Design review of a minibinder against a Pseudonocardia Mce-associated membrane protein

The starting design is a 63-residue minibinder that meets its target, an Mce-associated membrane protein from Pseudonocardia, mainly through a long N-terminal loop and two helices.

Target sequence: MYADFFRVSQDANAAPTARDWTAELRQLARGQALDAAVLDVQNYASLSARVDGRLGQAPAVDPAVPATNDKVSVLDCLDATGVRVLTADGRQLGDQANQSPRYRYRAEVVRDGDRWWVERAIPAPEEPC

Starting binder: REIYFNFGMGYFSERFLINLAKSGEVKKENLKKVVERLIEYYKKYSDDEEAIKALEEILKLLD

In silico complex, binder last:
């Protein structure tokens, strides 16, 4: 569930206007994680922009947060080296020289009945890794 | 000190948004929507008053 959410959210940011990403994200996420992923897409679409490149990952169950039968916390390290925000015509949007190249990302995956959902998903660009 | 406005998988830095606001690279009305969405998102999910104040200052550049 976490990997699918991450993949679909990246696909959405790479092509924000290609289709109704909210409908697909609703199958994987809810709460803050859903609202945040939809916000990504809306913001890039409003700027006529897209994300070029793919974030590297190193996901693990967060050892500082005990897992339960219905909640797992994920600690990841996102590698944004080579990832850029481009305009629709392929030029770099704005000044991206001081972007954080590798940063922490934390997610909470919760079980409700027989389904798992990404409930929270928060990047921490101030936390290098 | 760099302030980051994180959402989704990524973030916009304060420097990035200020540069866009001043450069004219995007329409002010479109950037205003982005900043307003970030303010509403932070009010809903975060008590980061510093981030909200920084966003409100950027919003003033778009009036």
């Amino acid at each position: 569930m976490y990997a699918d959410f991450f993949r679909v959210s990246q696909d959405a940011n790479a092509a924000p206007t290609a289709r109704d990403w909210t409908a697909e994200l609703r199958q994987l996420a809810r709460g803050q994680a859903l609202d945040a992923a939809v916000l990504d897409v809306q913001n890039y679409a409003s700027l006529s922009a897209r994300v070029d490149g793919r974030l590297g990952q190193a996901p693990a169950v967060d050892p500082a947060v005990p897992a339960t039968n219905d909640k797992v916390s994920v600690l990841d390290c996102l590698d944004a080296t080579g990832v850029r925000v481009l305009t629709a015509d392929g030029r770099q949007l704005g000044d991206q020289a001081n972007q954080s190249p590798r940063y922490r990302y934390r997610a909470e995956v919760v079980r409700d009945g027989d389904r798992w959902w990404v409930e929270r998903a928060i990047p921490a660009p101030e936390e290098p890794c | 000190r760099e302030i980051y406005f994180n959402f989704g998988m990524g973030y916009f830095s304060e420097r990035f948004l200020i540069n866009l606001a001043k450069s004219g690279e995007v329409k002010k009305e479109n950037l205003k929507k982005v900043v307003e969405r970030l303010i509403e998102y932070y009010k809903k999910y975060s008590d980061d008053e510093e981030a909200i104040k920084a966003l409100e200052e950027i919003l003033k550049l778009l009036d």

The binder's loop sets M9 against target F6, S9 and L55, with backbone hydrogen bonds to target D40 and Y103. From the first helix, binder F16 and L20 cover target L93. From the second, binder R37, Y41, K44 and Y45 line the target helix between Q32 and S46.

All structures here are modeled, and every binding outcome is a prediction drawn from them, not a measurement. Each variant is built on the baseline, the best design so far.

1. Assuming the binder acquires F7W+G10V+Y41Q, the complex is predicted to be about as stable as before. Binder position 7 leaves target D40 and N43 for Q32, while position 41 gives up its hydrogen bond to that glutamine and rests against target D35 and L39. The valine, like the glycine, makes little contact. Gains and losses may cancel.

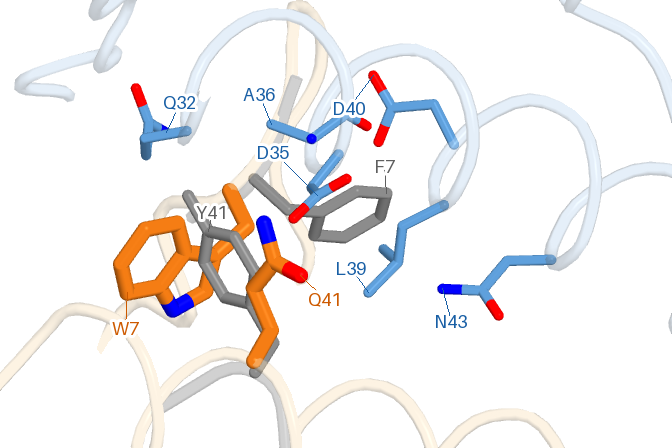
F7W and Y41Q near target Q32, D35, L39 and D40, with old side chains gray, new ones orange and target residues blue. Throughout, dashed lines are the polar contacts of just the one model drawn; only those that persist from model to model count as bonds in the text.

2. Y11K likely makes the modeled binder neither tighter nor looser than the baseline. The tyrosine lies against target Q99, S100, Y103 and P125 and hydrogen-bonds to the S100 backbone. Lysine bonds to the backbone of target V83 instead, apparently an even trade.

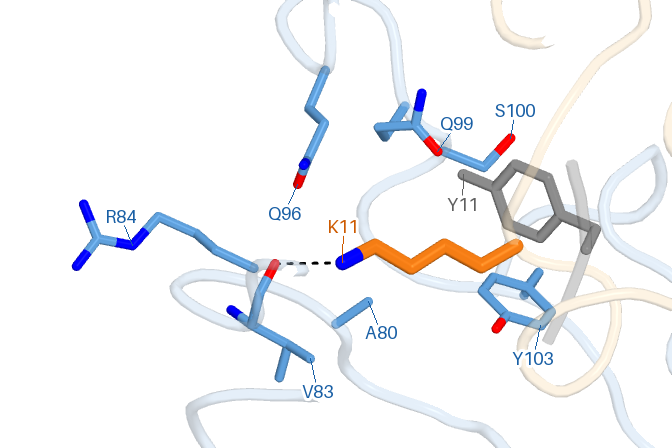
Y11K among target V83, Q99, S100 and Y103.

3. With G8S, predicted affinity will probably stay put. Where glycine only grazes the target, serine hydrogen-bonds to target Y44 and, through its backbone, to D40. Binder M9 and Y11 lose some packing, which may offset the gain.

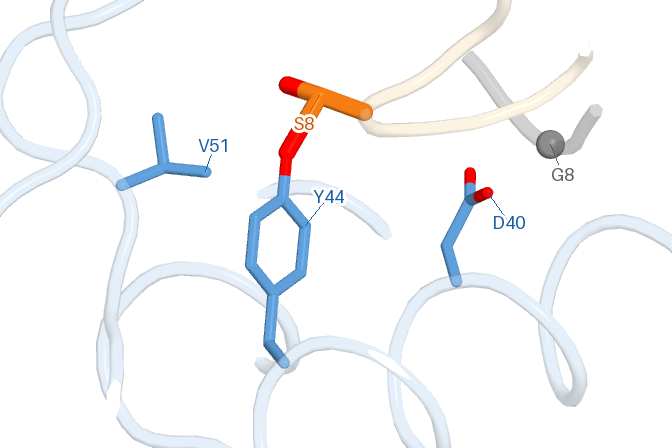
G8S near target D40, Y44 and V51, with the old binder overlaid on the new pose.

4. In silico, the F7E+R15D+Y45H variant's affinity is on par with the baseline. The acidic replacements largely forfeit the packing of binder F7 against target D40 and N43, and of binder R15 against target N98. Histidine preserves the tyrosine's hydrogen bond to target D35, and binder Y11 shifts toward target V83 and V85. The contacts do not make clear why the losses are tolerated.

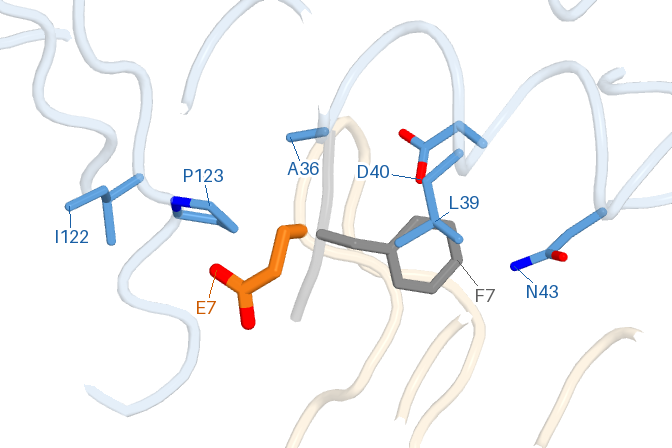
F7E near target A36, L39, D40 and N43.

5. Taken together, N6Q+L20W+E25Q appears to disfavor binding in the model. Binder Q6 adds a hydrogen bond to the target A121 backbone, and W20 reaches target L47 as well as L93. However, Q25 loses the glutamate's packing against target L93 and its bond to the G94 backbone. That loss or the tryptophan's bulk could be responsible, and the starting design remains the baseline.

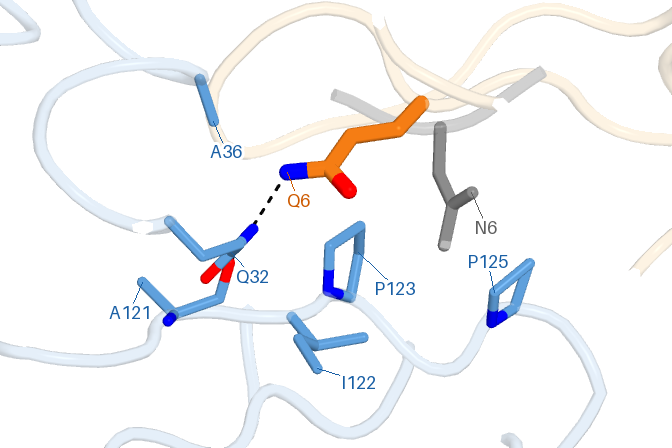
N6Q beside target A121, I122 and P123.

6. It would seem that N6Y+M9L+L38A leaves predicted affinity where it was. Tyrosine extends binder position 6 from target P123 to P125. Leucine keeps the methionine's contacts and adds target Q10 and Y105, suggesting that either hydrophobic side chain fits there. Binder L38 has little contact for alanine to lose.

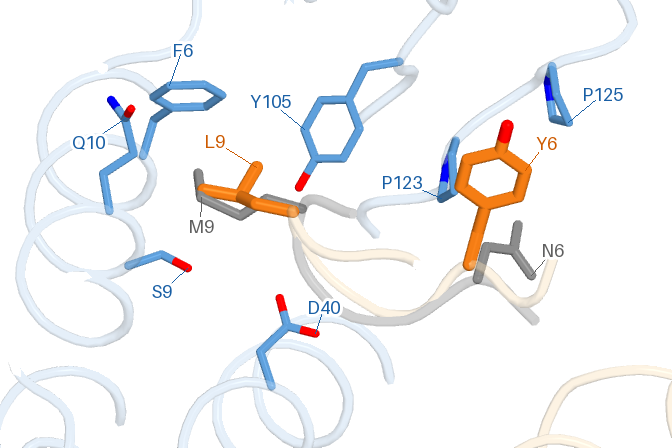
M9L and N6Y with target F6, S9, Q10, Y105, P123 and P125.

7. Assuming the binder acquires F16Y, the complex is expected to be about equally stable. The ring stays on target L93 and G94, exchanges target Q96 for D95, and gains a hydrogen bond to the L93 backbone. That bond may only repay the cost of taking a hydroxyl out of water.

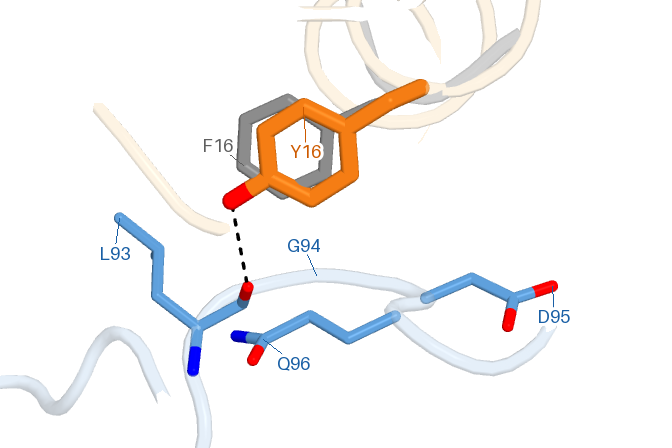
F16Y against target L93, G94, D95 and Q96.

8. N6D likely leaves the modeled binder no tighter or looser. Aspartate keeps the contact with target P123, adds target A36 and hydrogen-bonds to target Q32, but these additions bring no evident benefit.

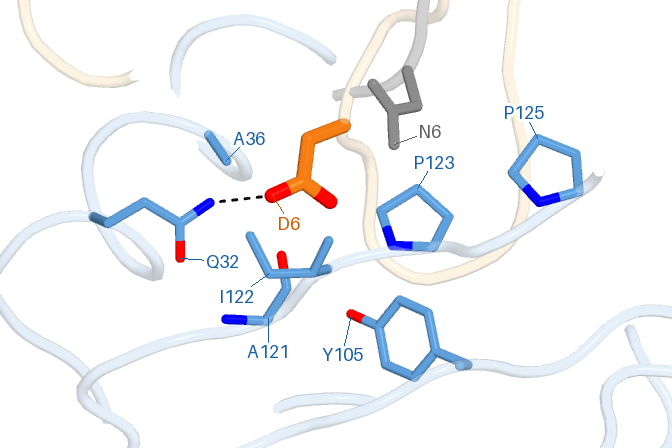
N6D near target Q32, A36 and P123.

9. In the event of R15Y, computed affinity will probably hold steady. Arginine rests against target N98, whereas tyrosine scarcely reaches it. As in variant 4, this contact seems dispensable in the starting design.

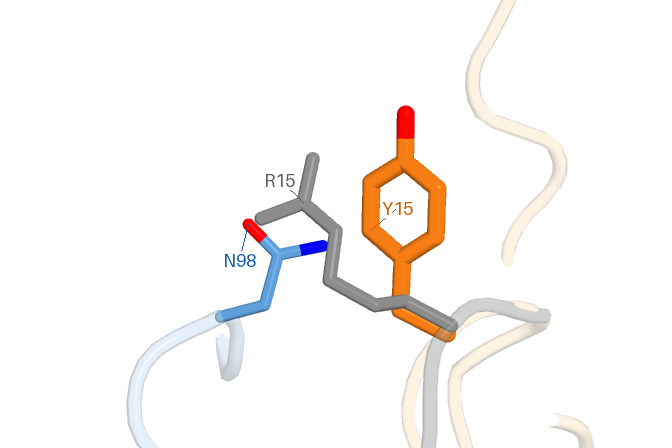
R15Y beside target N98.

10. In silico, the Y11K+N19S+L38M variant's affinity improves greatly over the baseline. Lysine again trades the tyrosine's contacts for a bond to the target V83 backbone. Two marginal binder positions now engage: S19 hydrogen-bonds to the target D95 backbone, and M38 lies against target L39. Binder E2 and Y4 also gain hydrogen bonds to target N98. Since Y11K alone is neutral, the gain presumably needs one or both of the other swaps, possibly in concert with it. All three carry forward as the new baseline.

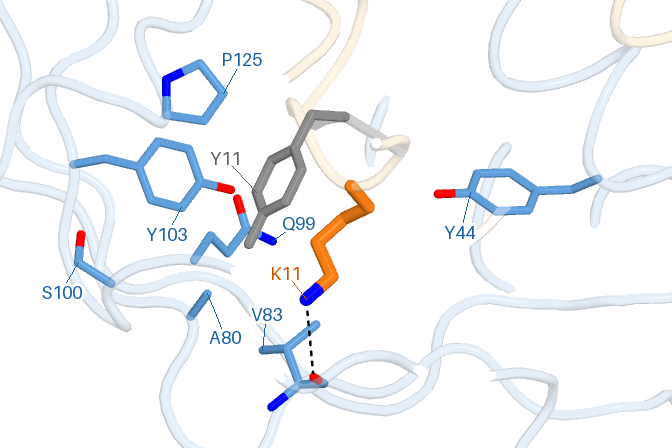
Y11K with target V83, Q99, S100, Y103 and P125.

11. As a set, G8M+F12M+E25Y appears to strongly disfavor modeled binding. Binder M8 reaches target F6 and Y105 and makes a backbone bond to target Y103, contacts that glycine lacks. But M12 retains only Y44 of the phenylalanine's target partners N43, Y44 and L47, and Y25 lets go of target L93 and G94. These losses plausibly outweigh the gain, though replacing a flexible glycine may also strain the loop.

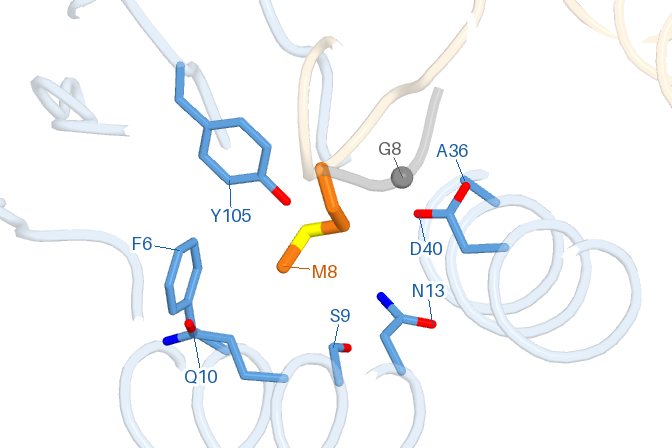
G8M near target F6, D40 and Y105.

12. It would seem that V26N leaves computed affinity essentially unchanged. Asparagine keeps the valine's packing against target L47 and adds a bond to its backbone. Binder E25 meanwhile trades its bond to target G94 for a salt bridge with target R91, and some contacts with target N98 lapse, perhaps evening the balance.

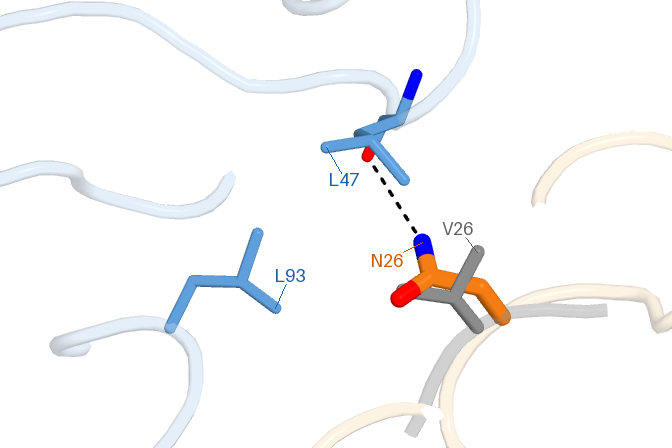
V26N beside target L47 and L93.

13. Assuming the binder acquires F7E, the complex is predicted to be far less stable. Phenylalanine covers target L39 and D40, while glutamate holds only L39. The backbone bond to target D40 also moves from binder M9 to G8. A carboxylate near that aspartate may unsettle the loop. Because the same swap is tolerated in variant 4, with other swaps and the earlier baseline, the penalty seems to depend on context.

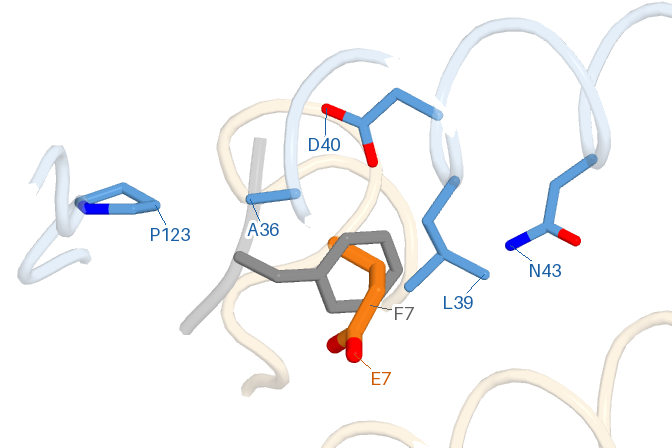
F7E near target L39, D40 and N43.

14. F5L+F16L+L20F likely makes the modeled binder much looser than the baseline. Leucine at binder position 16 keeps target Q96 but loses L93 and G94. Binder F20 adds target G94 to the leucine's L47 and L93 contacts, and position 5 contributes little directly either way. Losing the ring at 16 is a plausible cause, though it is not isolated.

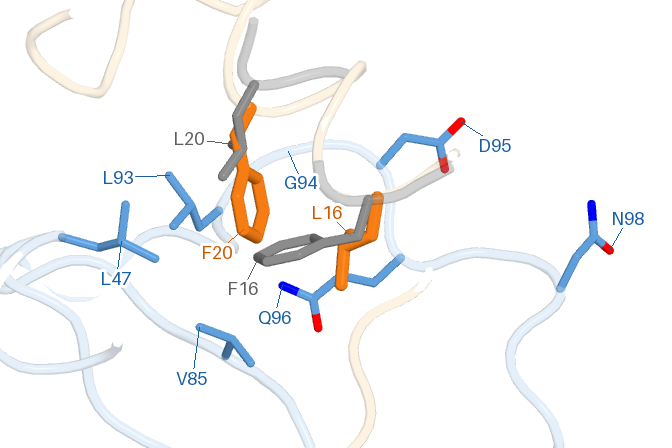
F16L and L20F around target L47, L93, G94 and Q96.

15. With F7M+K11N+F12L, predicted affinity will probably decrease. Binder M7 keeps target L39 but not D40, N11 loses the lysine's bond to target V83, and L12 largely withdraws from target N43, Y44 and L47. Each swap thins the interface, so any could contribute.

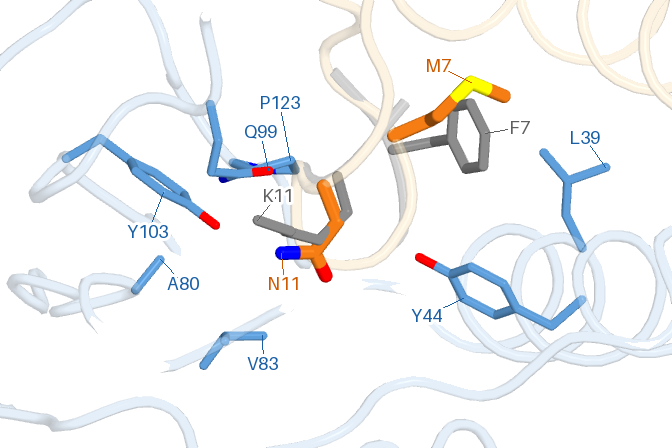
K11N and F7M with target L39, Y44, V83 and Q99.

16. In silico, the R1Y+F12I+K44N variant's affinity falls far below the baseline. Isoleucine fails to reproduce the phenylalanine's packing against target N43, Y44 and L47, and binder N44 loses the lysine's salt bridge with target D35. Binder position 1 has no lasting contact in either form, making the other two swaps the likelier causes.

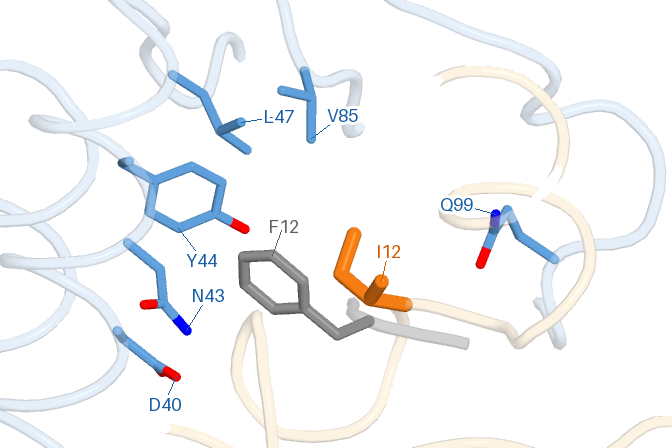
F12I near target N43, Y44 and L47.

17. Taken on its own, F16W appears binding-neutral in the model. Tryptophan keeps target L93 and G94, leaves Q96, reaches L47 and V85, and bonds to the L93 backbone. Binder Y4 and R15 lose some packing. With variant 7, this suggests that several aromatic rings serve about equally well, and the baseline keeps phenylalanine.

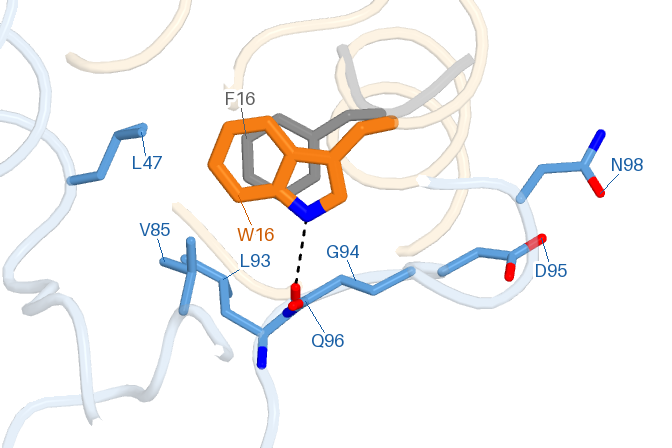
F16W among target L47, V85, L93 and G94.

18. It would seem that N6R leaves predicted affinity higher. In this baseline, asparagine rests only against target I122. Arginine keeps that contact, adds target A124 and forms a salt bridge with target E126. Reach combined with positive charge probably explains the gain, as the aspartate, glutamine and tyrosine tried on the earlier baseline make no such bridge. The swap carries forward.

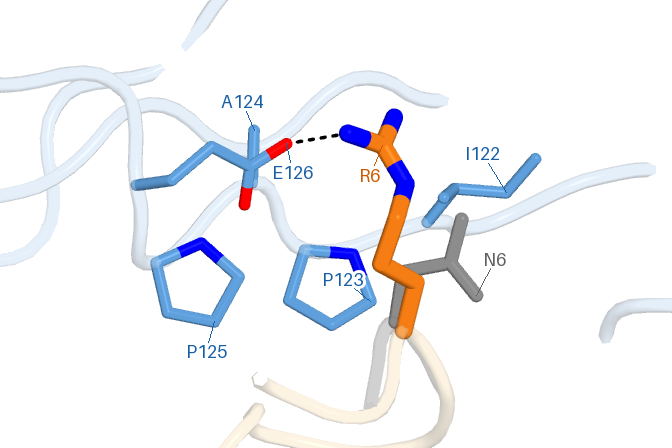
N6R beside target I122, A124 and E126.

The best design overall is the starting binder with N6R+Y11K+N19S+L38M. It is predicted to bind far better than the start, and its interface is modeled with confidence.

Final binder: REIYFRFGMGKFSERFLISLAKSGEVKKENLKKVVERMIEYYKKYSDDEEAIKALEEILKLLD

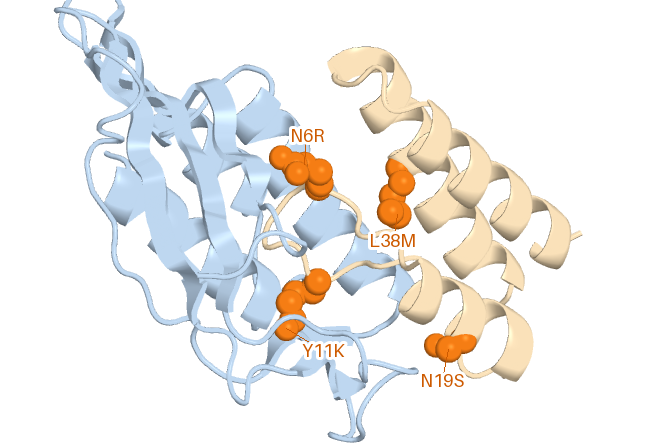
The whole final complex, with the target pale blue, the binder pale orange and the side chains that differ from the start as orange spheres.

In the binder's loop, the predictions favor a hydrophobic center: phenylalanine at 7 over target L39 and D40, methionine or leucine at 9 against target F6 and L55, and phenylalanine at 12 against target N43, Y44 and L47. They also favor an aromatic ring at binder 16 on target L93 and G94. Arginine at 6, paired with target E126, is the only gain traced to a single swap. Binder K11, S19 and M38 are supported as a group, the first two bonding to target backbone and the last meeting target L39. The best design also retains binder E25 at target G94, K44 and Y45 at target D35, and the untested R37 at target Q42, N43 and S46.

The predictions argue against glutamate at binder 7 in the improved design. More tentatively, because these swaps come only in combinations, they disfavor removing the rings at 12 or 16, enlarging L20, or replacing E25 or K44. An extra hydrogen bond alone, at binder 6, 8, 16 or 26, brings no predicted gain.